# A nanobody against a WXG100 helical surface

How do you cover a protein surface that is partly greasy and partly charged? Our site is mostly helical, and it sets a tryptophan and isoleucines among arginines, carboxylates and amides. Burying nonpolar groups usually pays, while taking water away from a charge without offering it a partner usually costs.

The target is a WXG100 family type VII secretion target from Micromonospora, possibly one domain of it, and the binder is a nanobody. Every structure and every verdict on binding here comes from computation, and nothing has been measured.

The target sequence: MARNPYTTAIINNLGIDAANLRNLAETHGFDSPIGQCADMIQSTIWEMQSAERAANDAVNKIREAAEQQAGNLTGTAGTYDASWLTTYAQRANEANQKITAGIERLTTFKRLLDVLLTNA

The starting nanobody: QVQLVESGGGLVQAGGSLRLSCAASGFTISNAFAHWYRQAPGKEREWVAAINGFSGRTHYADSVKGRFTISRDNAKNTVYLQMNSLKPEDTAVYYCNVDYIEDDGSLYDYWGQGTQVTVSA

Here is the predicted structure of the unmutated complex.
Amino acid sequence: MARNPYTTAIINNLGIDAANLRNLAETHGFDSPIGQCADMIQSTIWEMQSAERAANDAVNKIREAAEQQAGNLTGTAGTYDASWLTTYAQRANEANQKITAGIERLTTFKRLLDVLLTNA
Amino acid sequence: QVQLVESGGGLVQAGGSLRLSCAASGFTISNAFAHWYRQAPGKEREWVAAINGFSGRTHYADSVKGRFTISRDNAKNTVYLQMNSLKPEDTAVYYCNVDYIEDDGSLYDYWGQGTQVTVSA
Repeated sequence: MARNPYTTAIINNLGIDAANLRNLAETHGFDSPIGQCADMIQSTIWEMQSAERAANDAVNKIREAAEQQAGNLTGTAGTYDASWLTTYAQRANEANQKITAGIERLTTFKRLLDVLLTNA
Repeated sequence: QVQLVESGGGLVQAGGSLRLSCAASGFTISNAFAHWYRQAPGKEREWVAAINGFSGRTHYADSVKGRFTISRDNAKNTVYLQMNSLKPEDTAVYYCNVDYIEDDGSLYDYWGQGTQVTVSA
């Protein structure tokens, strides 16, 4: 079962208590500063989970397509077509950009949440 | 046991409508980020729509904006996809998928087995 190991490592390294995010939003209310911050962290984690899966899928597609192209170049398979490289490389890059942006957002919102909880 | 069960698929003429349901058990959808994906024969699985189960914020692929609406009913623990103005290119198996943070902080994703939607010209 895929557990999003990269996203998990990031939230652990940032000291984010993912299990408590729902409780913070419920306790303080969705519209409170703490509730909004917890929701933004939770939403960013979910976005990173999706981006991590998209990145892994794009890498797998590149691997599969490269194996097929190697066969074509040896003259043992069908038509030569390298247009896949641009498509899947762009998908991988877009997913990595989302992950990078997610890390930045988690870092910022975690810092803000810690301030809000200290001053509450 | 976590389960996601899709229903509501079927055969419909172009321009018609269908509503898909994804009934969840074993977790609360208000604490999950739910998605609809679809996969047509011979094509890659494609993301369609998503809803944040707590906030209710929705997201859509460009190909379905204005025609599809994702929603949820927390009392029934169910996510819906209202599909209007259906086109033959919407023909696919539609899958429900959730990203969920467990009470111990662990990250999980769950998938249903899918429901077939067929749009005839």

Numbering runs sequentially along each chain, without an antibody scheme. Each design makes one edit to the incumbent, the best nanobody so far, and is judged against it.

## The CDR3 and CDR2 loops

Under E102Q, the interface with the target is predicted to become neither stronger nor weaker. This CDR3 side chain only grazes the target's A19, as an acid or as an amide, so its charge seems to matter little. The starting design remains the incumbent.

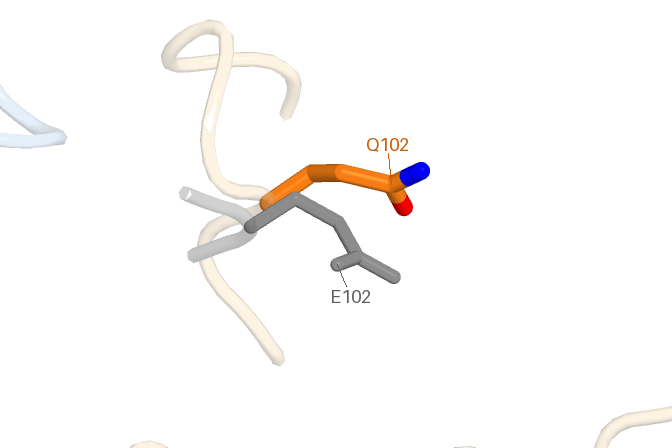
E102Q, with the old side chain in gray and the new one in orange; target residues are blue in these close-ups, but none is near enough to appear here. The close-ups each come from a single predicted structure, whose polar contacts are dashed; the text follows the consensus of the predictions, so the two can differ.

For F54R, the prediction is favorable. In CDR2, the phenylalanine rests against the target's A25 and F30. Arginine gives up A25, keeps F30, and both packs against and forms a salt bridge with the target's D39. That mixed patch plausibly suits a hydrocarbon stem ending in a positive charge. Elsewhere, binder R57 loses its own bridge to D39, and the backbone of binder I101 gains a hydrogen bond to the target's R22, so the benefit may not all be local. This design becomes the incumbent.

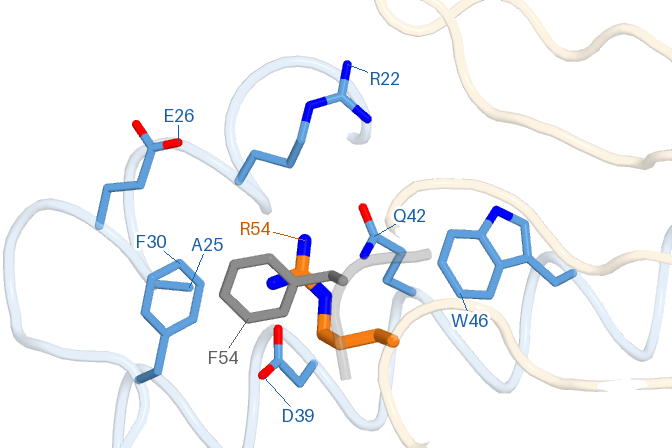
F54R among target residues R22, A25, E26, F30, D39, Q42 and W46.

The D103Y variant is one to drop, with far worse predicted binding. The CDR3 aspartate forms a salt bridge with the target's R22, whereas tyrosine merely brushes the target's A19. Losing the charge pair is the likely cost. Notice that neighboring acids can do very different jobs: the charge at binder position 102 appears dispensable.

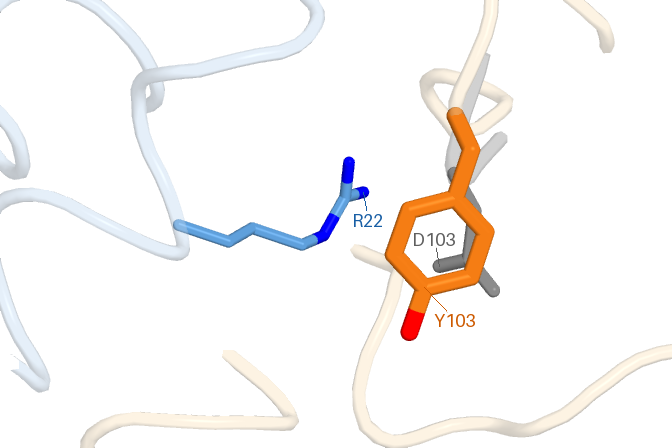
D103Y beside the target's R22.

Under L107I, the modelled interface becomes far weaker. This CDR3 leucine nestles among the target's N4, T7, I11, I45 and Q49. With isoleucine, the nanobody can no longer be placed reliably, so we have no new contacts to read. The side chains are isomers, which points to shape: isoleucine branches right beside the backbone, and leucine one carbon farther out. We keep leucine.

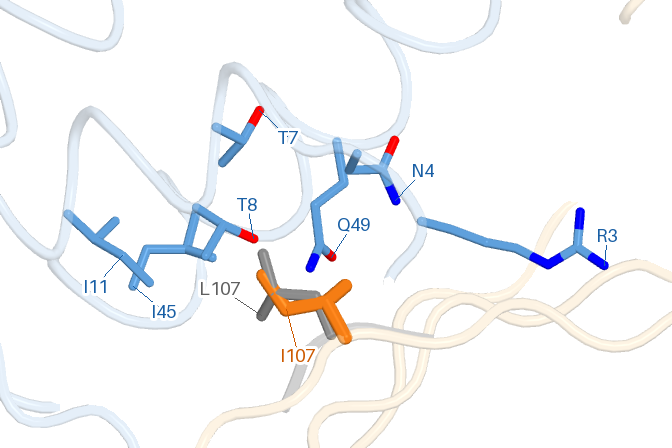
L107I with target residues R3, N4, T7, T8, I11, I45 and Q49.

L107V comes out strongly unfavorable in the prediction, and we set it aside. Again there is no trustworthy arrangement of the complex. Valine branches early too, and is shorter, so it probably cannot fill the space that leucine occupies by the target's I11 and I45. Being hydrophobic is apparently not enough.

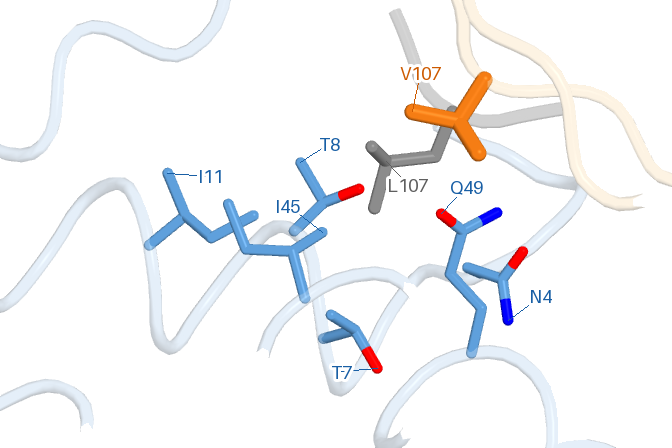
L107V, laid onto the incumbent's pose, with target residues N4, T7, T8, I11, I45 and Q49.

## The face around the target's W46 and Q49

The F33Y variant is a keeper, predicted to bind the target better. In CDR1, phenylalanine and tyrosine both lie against the target's W46 and E47. Farther off, framework residue E44 of the binder gains a hydrogen bond to the target's Y88, and binder Y108 settles against the target's M1. A hydroxyl may suit the polar edge of this patch, but the unchanged local contacts do not explain the gain. The incumbent now carries F54R+F33Y.

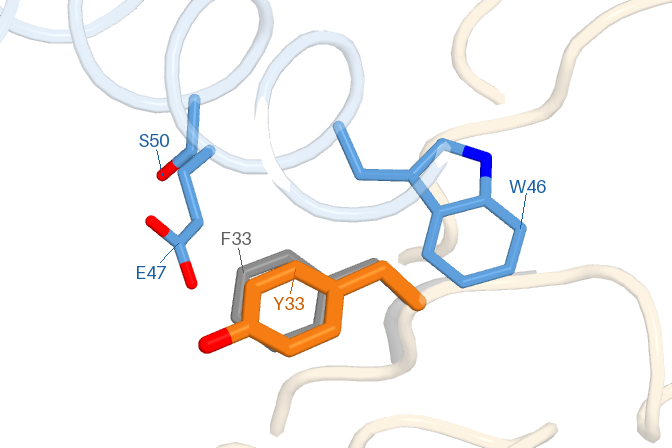
F33Y next to the target's W46, E47 and S50.

Under I101K, the interface is expected to become far weaker. This CDR3 isoleucine touches the target's A18, Q42, I45 and W46, while its backbone hydrogen-bonds to R22. The lysine variant has no dependable pose. Presumably it is costly to put a positive charge into largely nonpolar surroundings, especially near a target arginine. Isoleucine stays.

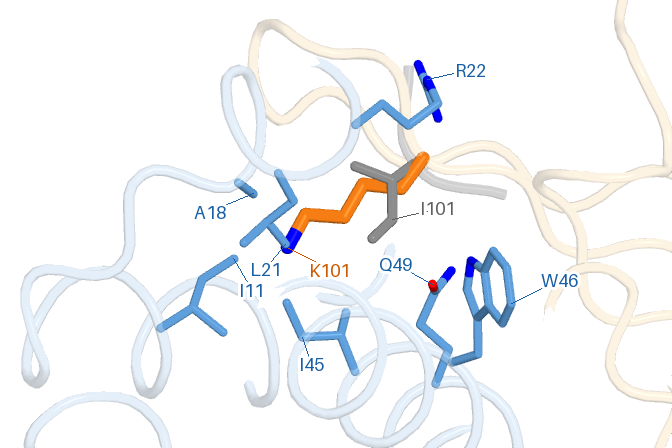
I101K, laid onto the incumbent's pose, with target residues I11, A18, L21, R22, I45, W46 and Q49.

For D99Y, the computed effect is strongly unfavorable. The aspartate, also in CDR3, sits against the target's Q49 and makes a salt bridge with R53. With tyrosine, the placement of the nanobody becomes uncertain. The edit removes a charge and adds a bulky ring, and either could be responsible. The incumbent stands.

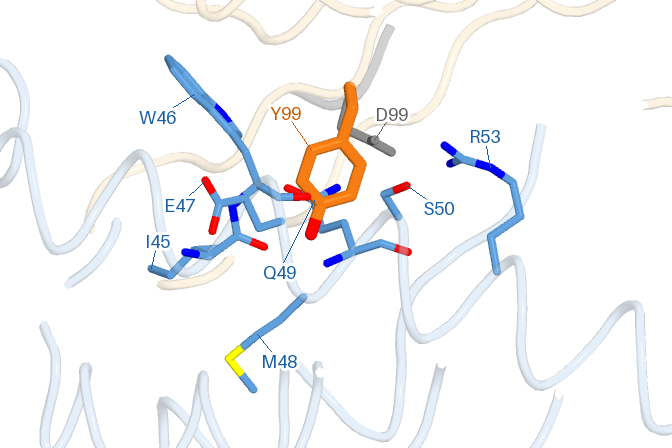
D99Y, laid onto the incumbent's pose, with the target's I45 through S50 and R53.

The Y108F variant brings no real gain or loss in predicted binding. Either ring at this CDR3 position leans on the target's M1, and the backbone keeps its hydrogen bond to the target's Q49. The hydroxyl seems to contribute little, and the incumbent retains its tyrosine.

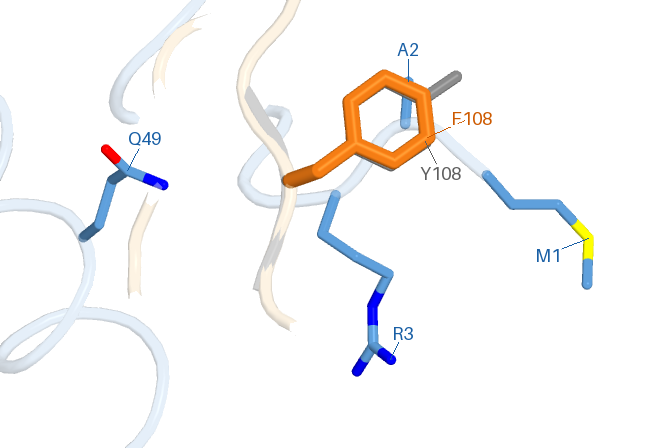
Y108F near the target's M1, A2, R3 and Q49.

Under Y33N, the predicted interface becomes far weaker. Where tyrosine covers the target's W46 and E47, asparagine yields no convincing complex. A small amide offers hydrogen bonds but little surface to lay against a tryptophan, so polarity alone seems no substitute for the ring. We leave this edit behind.

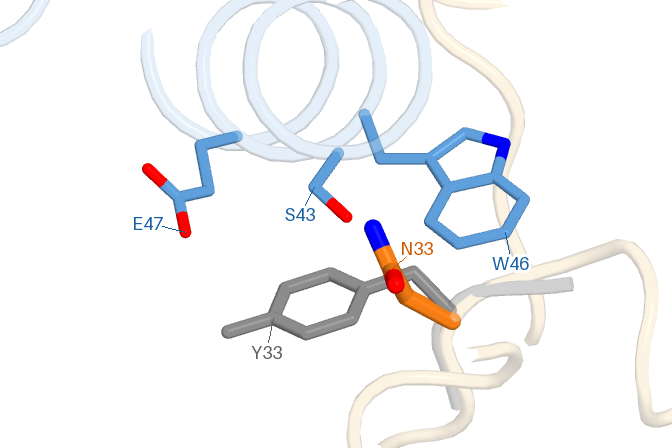
Y33N, laid onto the incumbent's pose, with the target's S43, W46 and E47.

Y33W is predicted to be strongly unfavorable, and is also discarded. Tryptophan still meets the target's W46 but loses E47, and binder E44 loses its packing and hydrogen bond with the target's Y88. The larger double ring may be unable to sit as tyrosine does. The position appears to care about size as well as aromatic character.

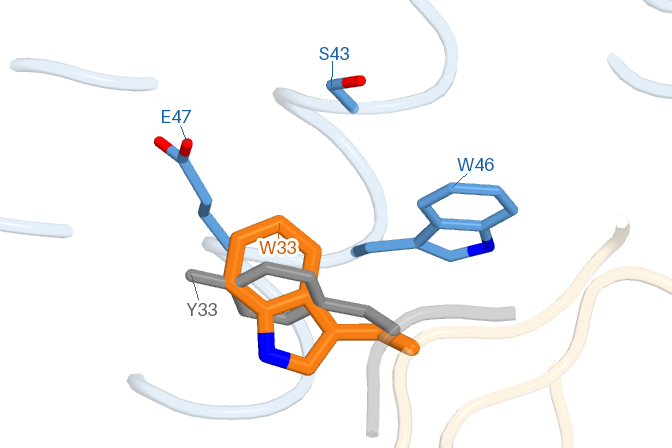
Y33W beside the target's S43, W46 and E47.

## CDR1 and the flanks of CDR3

The L107P variant goes out, with far worse modelled binding. Leucine's snug contacts around the target's I11 and I45 give way to a complex with no reliable geometry. Proline lacks leucine's reach and also constrains the backbone, which could disturb the surrounding loop.

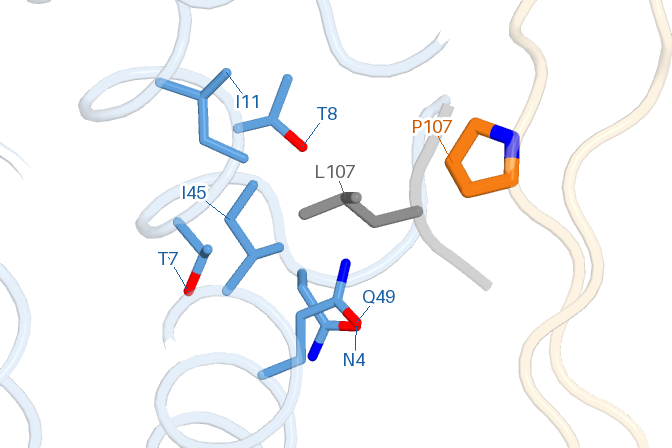
L107P with target residues N4, T7, T8, I11, I45 and Q49.

Under D109W, the interface is computed to become far weaker. Tryptophan packs against the target's R53, where this CDR3 aspartate makes a salt bridge. Other contacts shift too: binder Y37 loses a hydrogen bond to R53, binder E44 loses one to the target's Y88, and binder Y33 leaves the target's E47. Binder D99 picks up packing on the target's W46, apparently too little to compensate. Rings can pair well with arginine, but here the compact acid seems the better partner, and it stays.

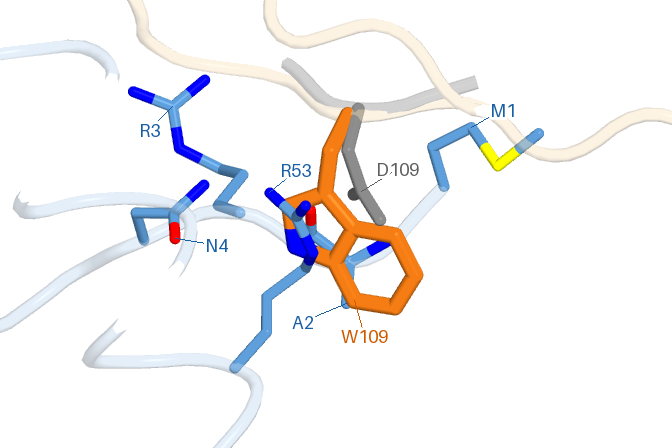
D109W with the target's M1, A2, R3, N4 and R53.

N31V is unfavorable in the prediction, though less severely than the other losses so far. Asparagine and valine both touch the target's R22 from CDR1, while the distant contacts between binder E44 and the target's Y88 disappear. An amide may be a better neighbor for arginine, but the local contacts leave the cause open. We keep asparagine.

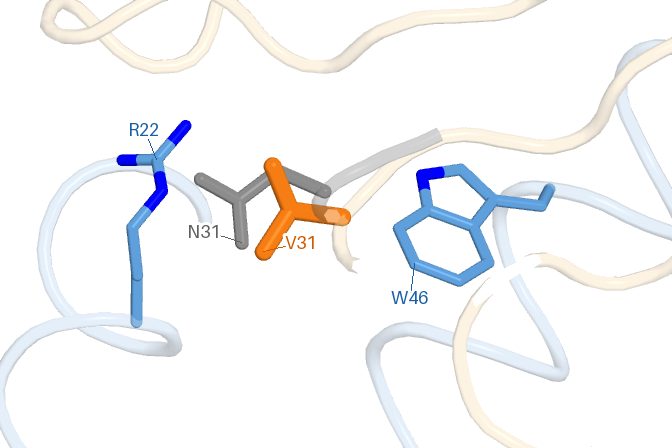
N31V near the target's R22 and W46.

The Y33V variant is another to drop, expected to bind far worse. Tyrosine's contact with the target's W46 and E47 is replaced by no credible pose at all. Small and nonpolar does poorly here, as small and polar does, which suggests that the position needs the breadth of a single aromatic ring.

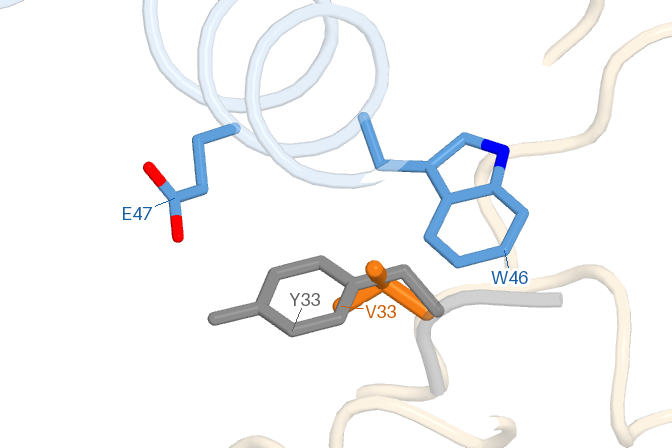
Y33V beside the target's W46 and E47.

Under L107S, the modelled interface becomes far weaker, and the incumbent is unchanged. With serine, we again cannot say where the nanobody sits. A short polar group would leave the target's I11 and I45 poorly covered. Together with isoleucine, valine and proline, this argues that leucine's particular reach and shape matter.

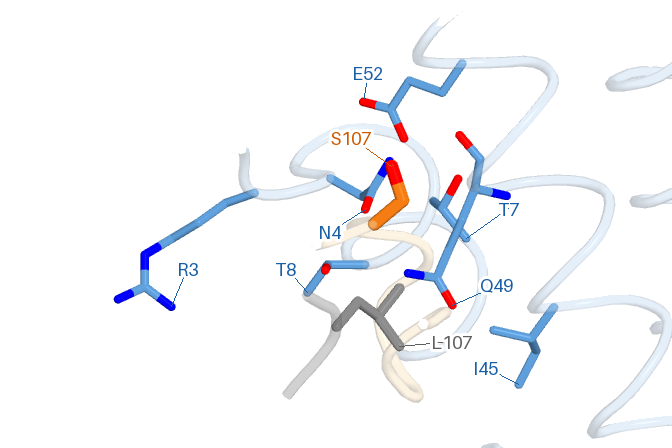
L107S, laid onto the incumbent's pose, with target residues R3, N4, T7, T8, I45, Q49 and E52.

For Y100I, the prediction shows essentially no effect. This CDR3 tyrosine only skims the target's R22, W46 and Q49, and isoleucine skims W46 and Q49. Binder E44 stops packing on the target's Y88, at no evident cost. Although it lies between binder D99 and I101, this side chain seems peripheral. The edit is not carried forward.

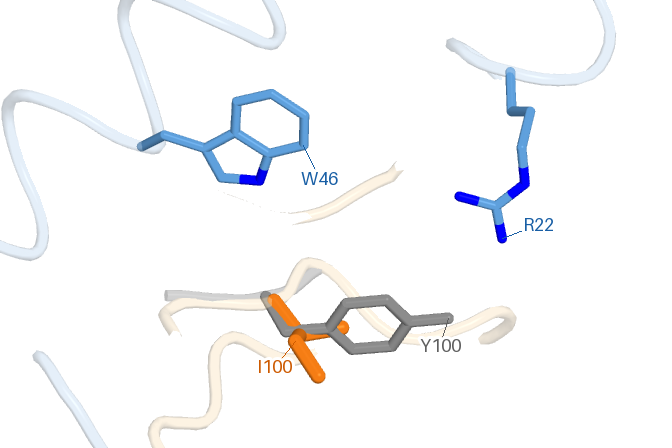
Y100I near the target's R22 and W46.

The Y108A variant is a keeper, with better predicted binding. Alanine gives up the ring's contact with the target's M1 but preserves the backbone hydrogen bond to the target's Q49. Binder E44 also loses its hold on the target's Y88. Lost contacts cannot by themselves explain a gain; perhaps a small side chain lets the loop settle more comfortably. That fits the indifference between tyrosine and phenylalanine, if the backbone is what matters here. This design becomes the incumbent.

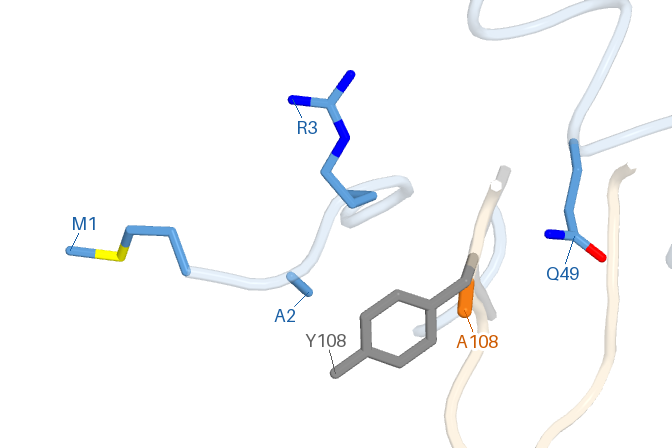
Y108A with the target's M1, A2, R3 and Q49.

## What the target wants

The best design overall is F54R+F33Y+Y108A. It is predicted to bind far better than the starting nanobody, and its interface is modelled with confidence.

Its sequence: QVQLVESGGGLVQAGGSLRLSCAASGFTISNAYAHWYRQAPGKEREWVAAINGRSGRTHYADSVKGRFTISRDNAKNTVYLQMNSLKPEDTAVYYCNVDYIEDDGSLADYWGQGTQVTVSA

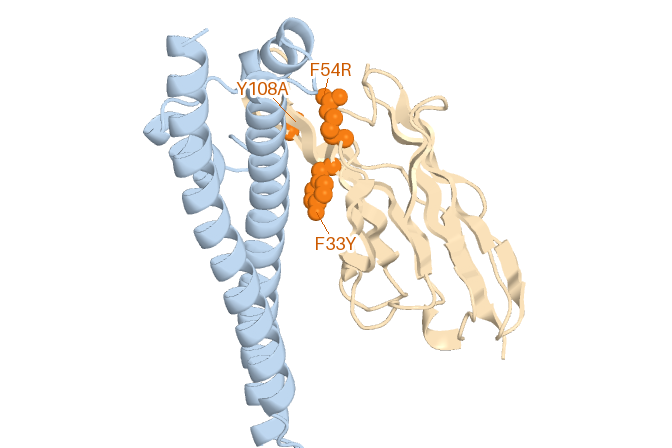
The whole final complex, with the target in pale blue, the binder in pale orange and the side chains that differ from the start as orange spheres.

The predictions favor closely fitted side chains over the target's nonpolar patches. That means leucine at binder position 107 against the target's I11 and I45, isoleucine at 101 against A18, I45 and W46, and a single aromatic ring at 33, preferably tyrosine, against W46 and E47.

Around these, they favor complementary charges. Binder R54 pairs with the target's D39, binder D103 with R22, and binder D99 and D109 with R53; in the final model D109 also reaches the target's R3. Binder Y37, N97 and W111 help surround R53, and binder N52 hydrogen-bonds to the target's S43, though none of these is tested by an edit. Asparagine is preferred to valine at binder position 31, and alanine to a ring at 108, while 100 and 102 tolerate the substitutions tried.

The predictions argue against trading the paired aspartates for aromatic rings, putting lysine at 101, reshaping or shortening leucine 107, and making residue 33 much smaller or larger. Contacts with the target's M1 and Y88 do not appear worth chasing, since the best design does without them.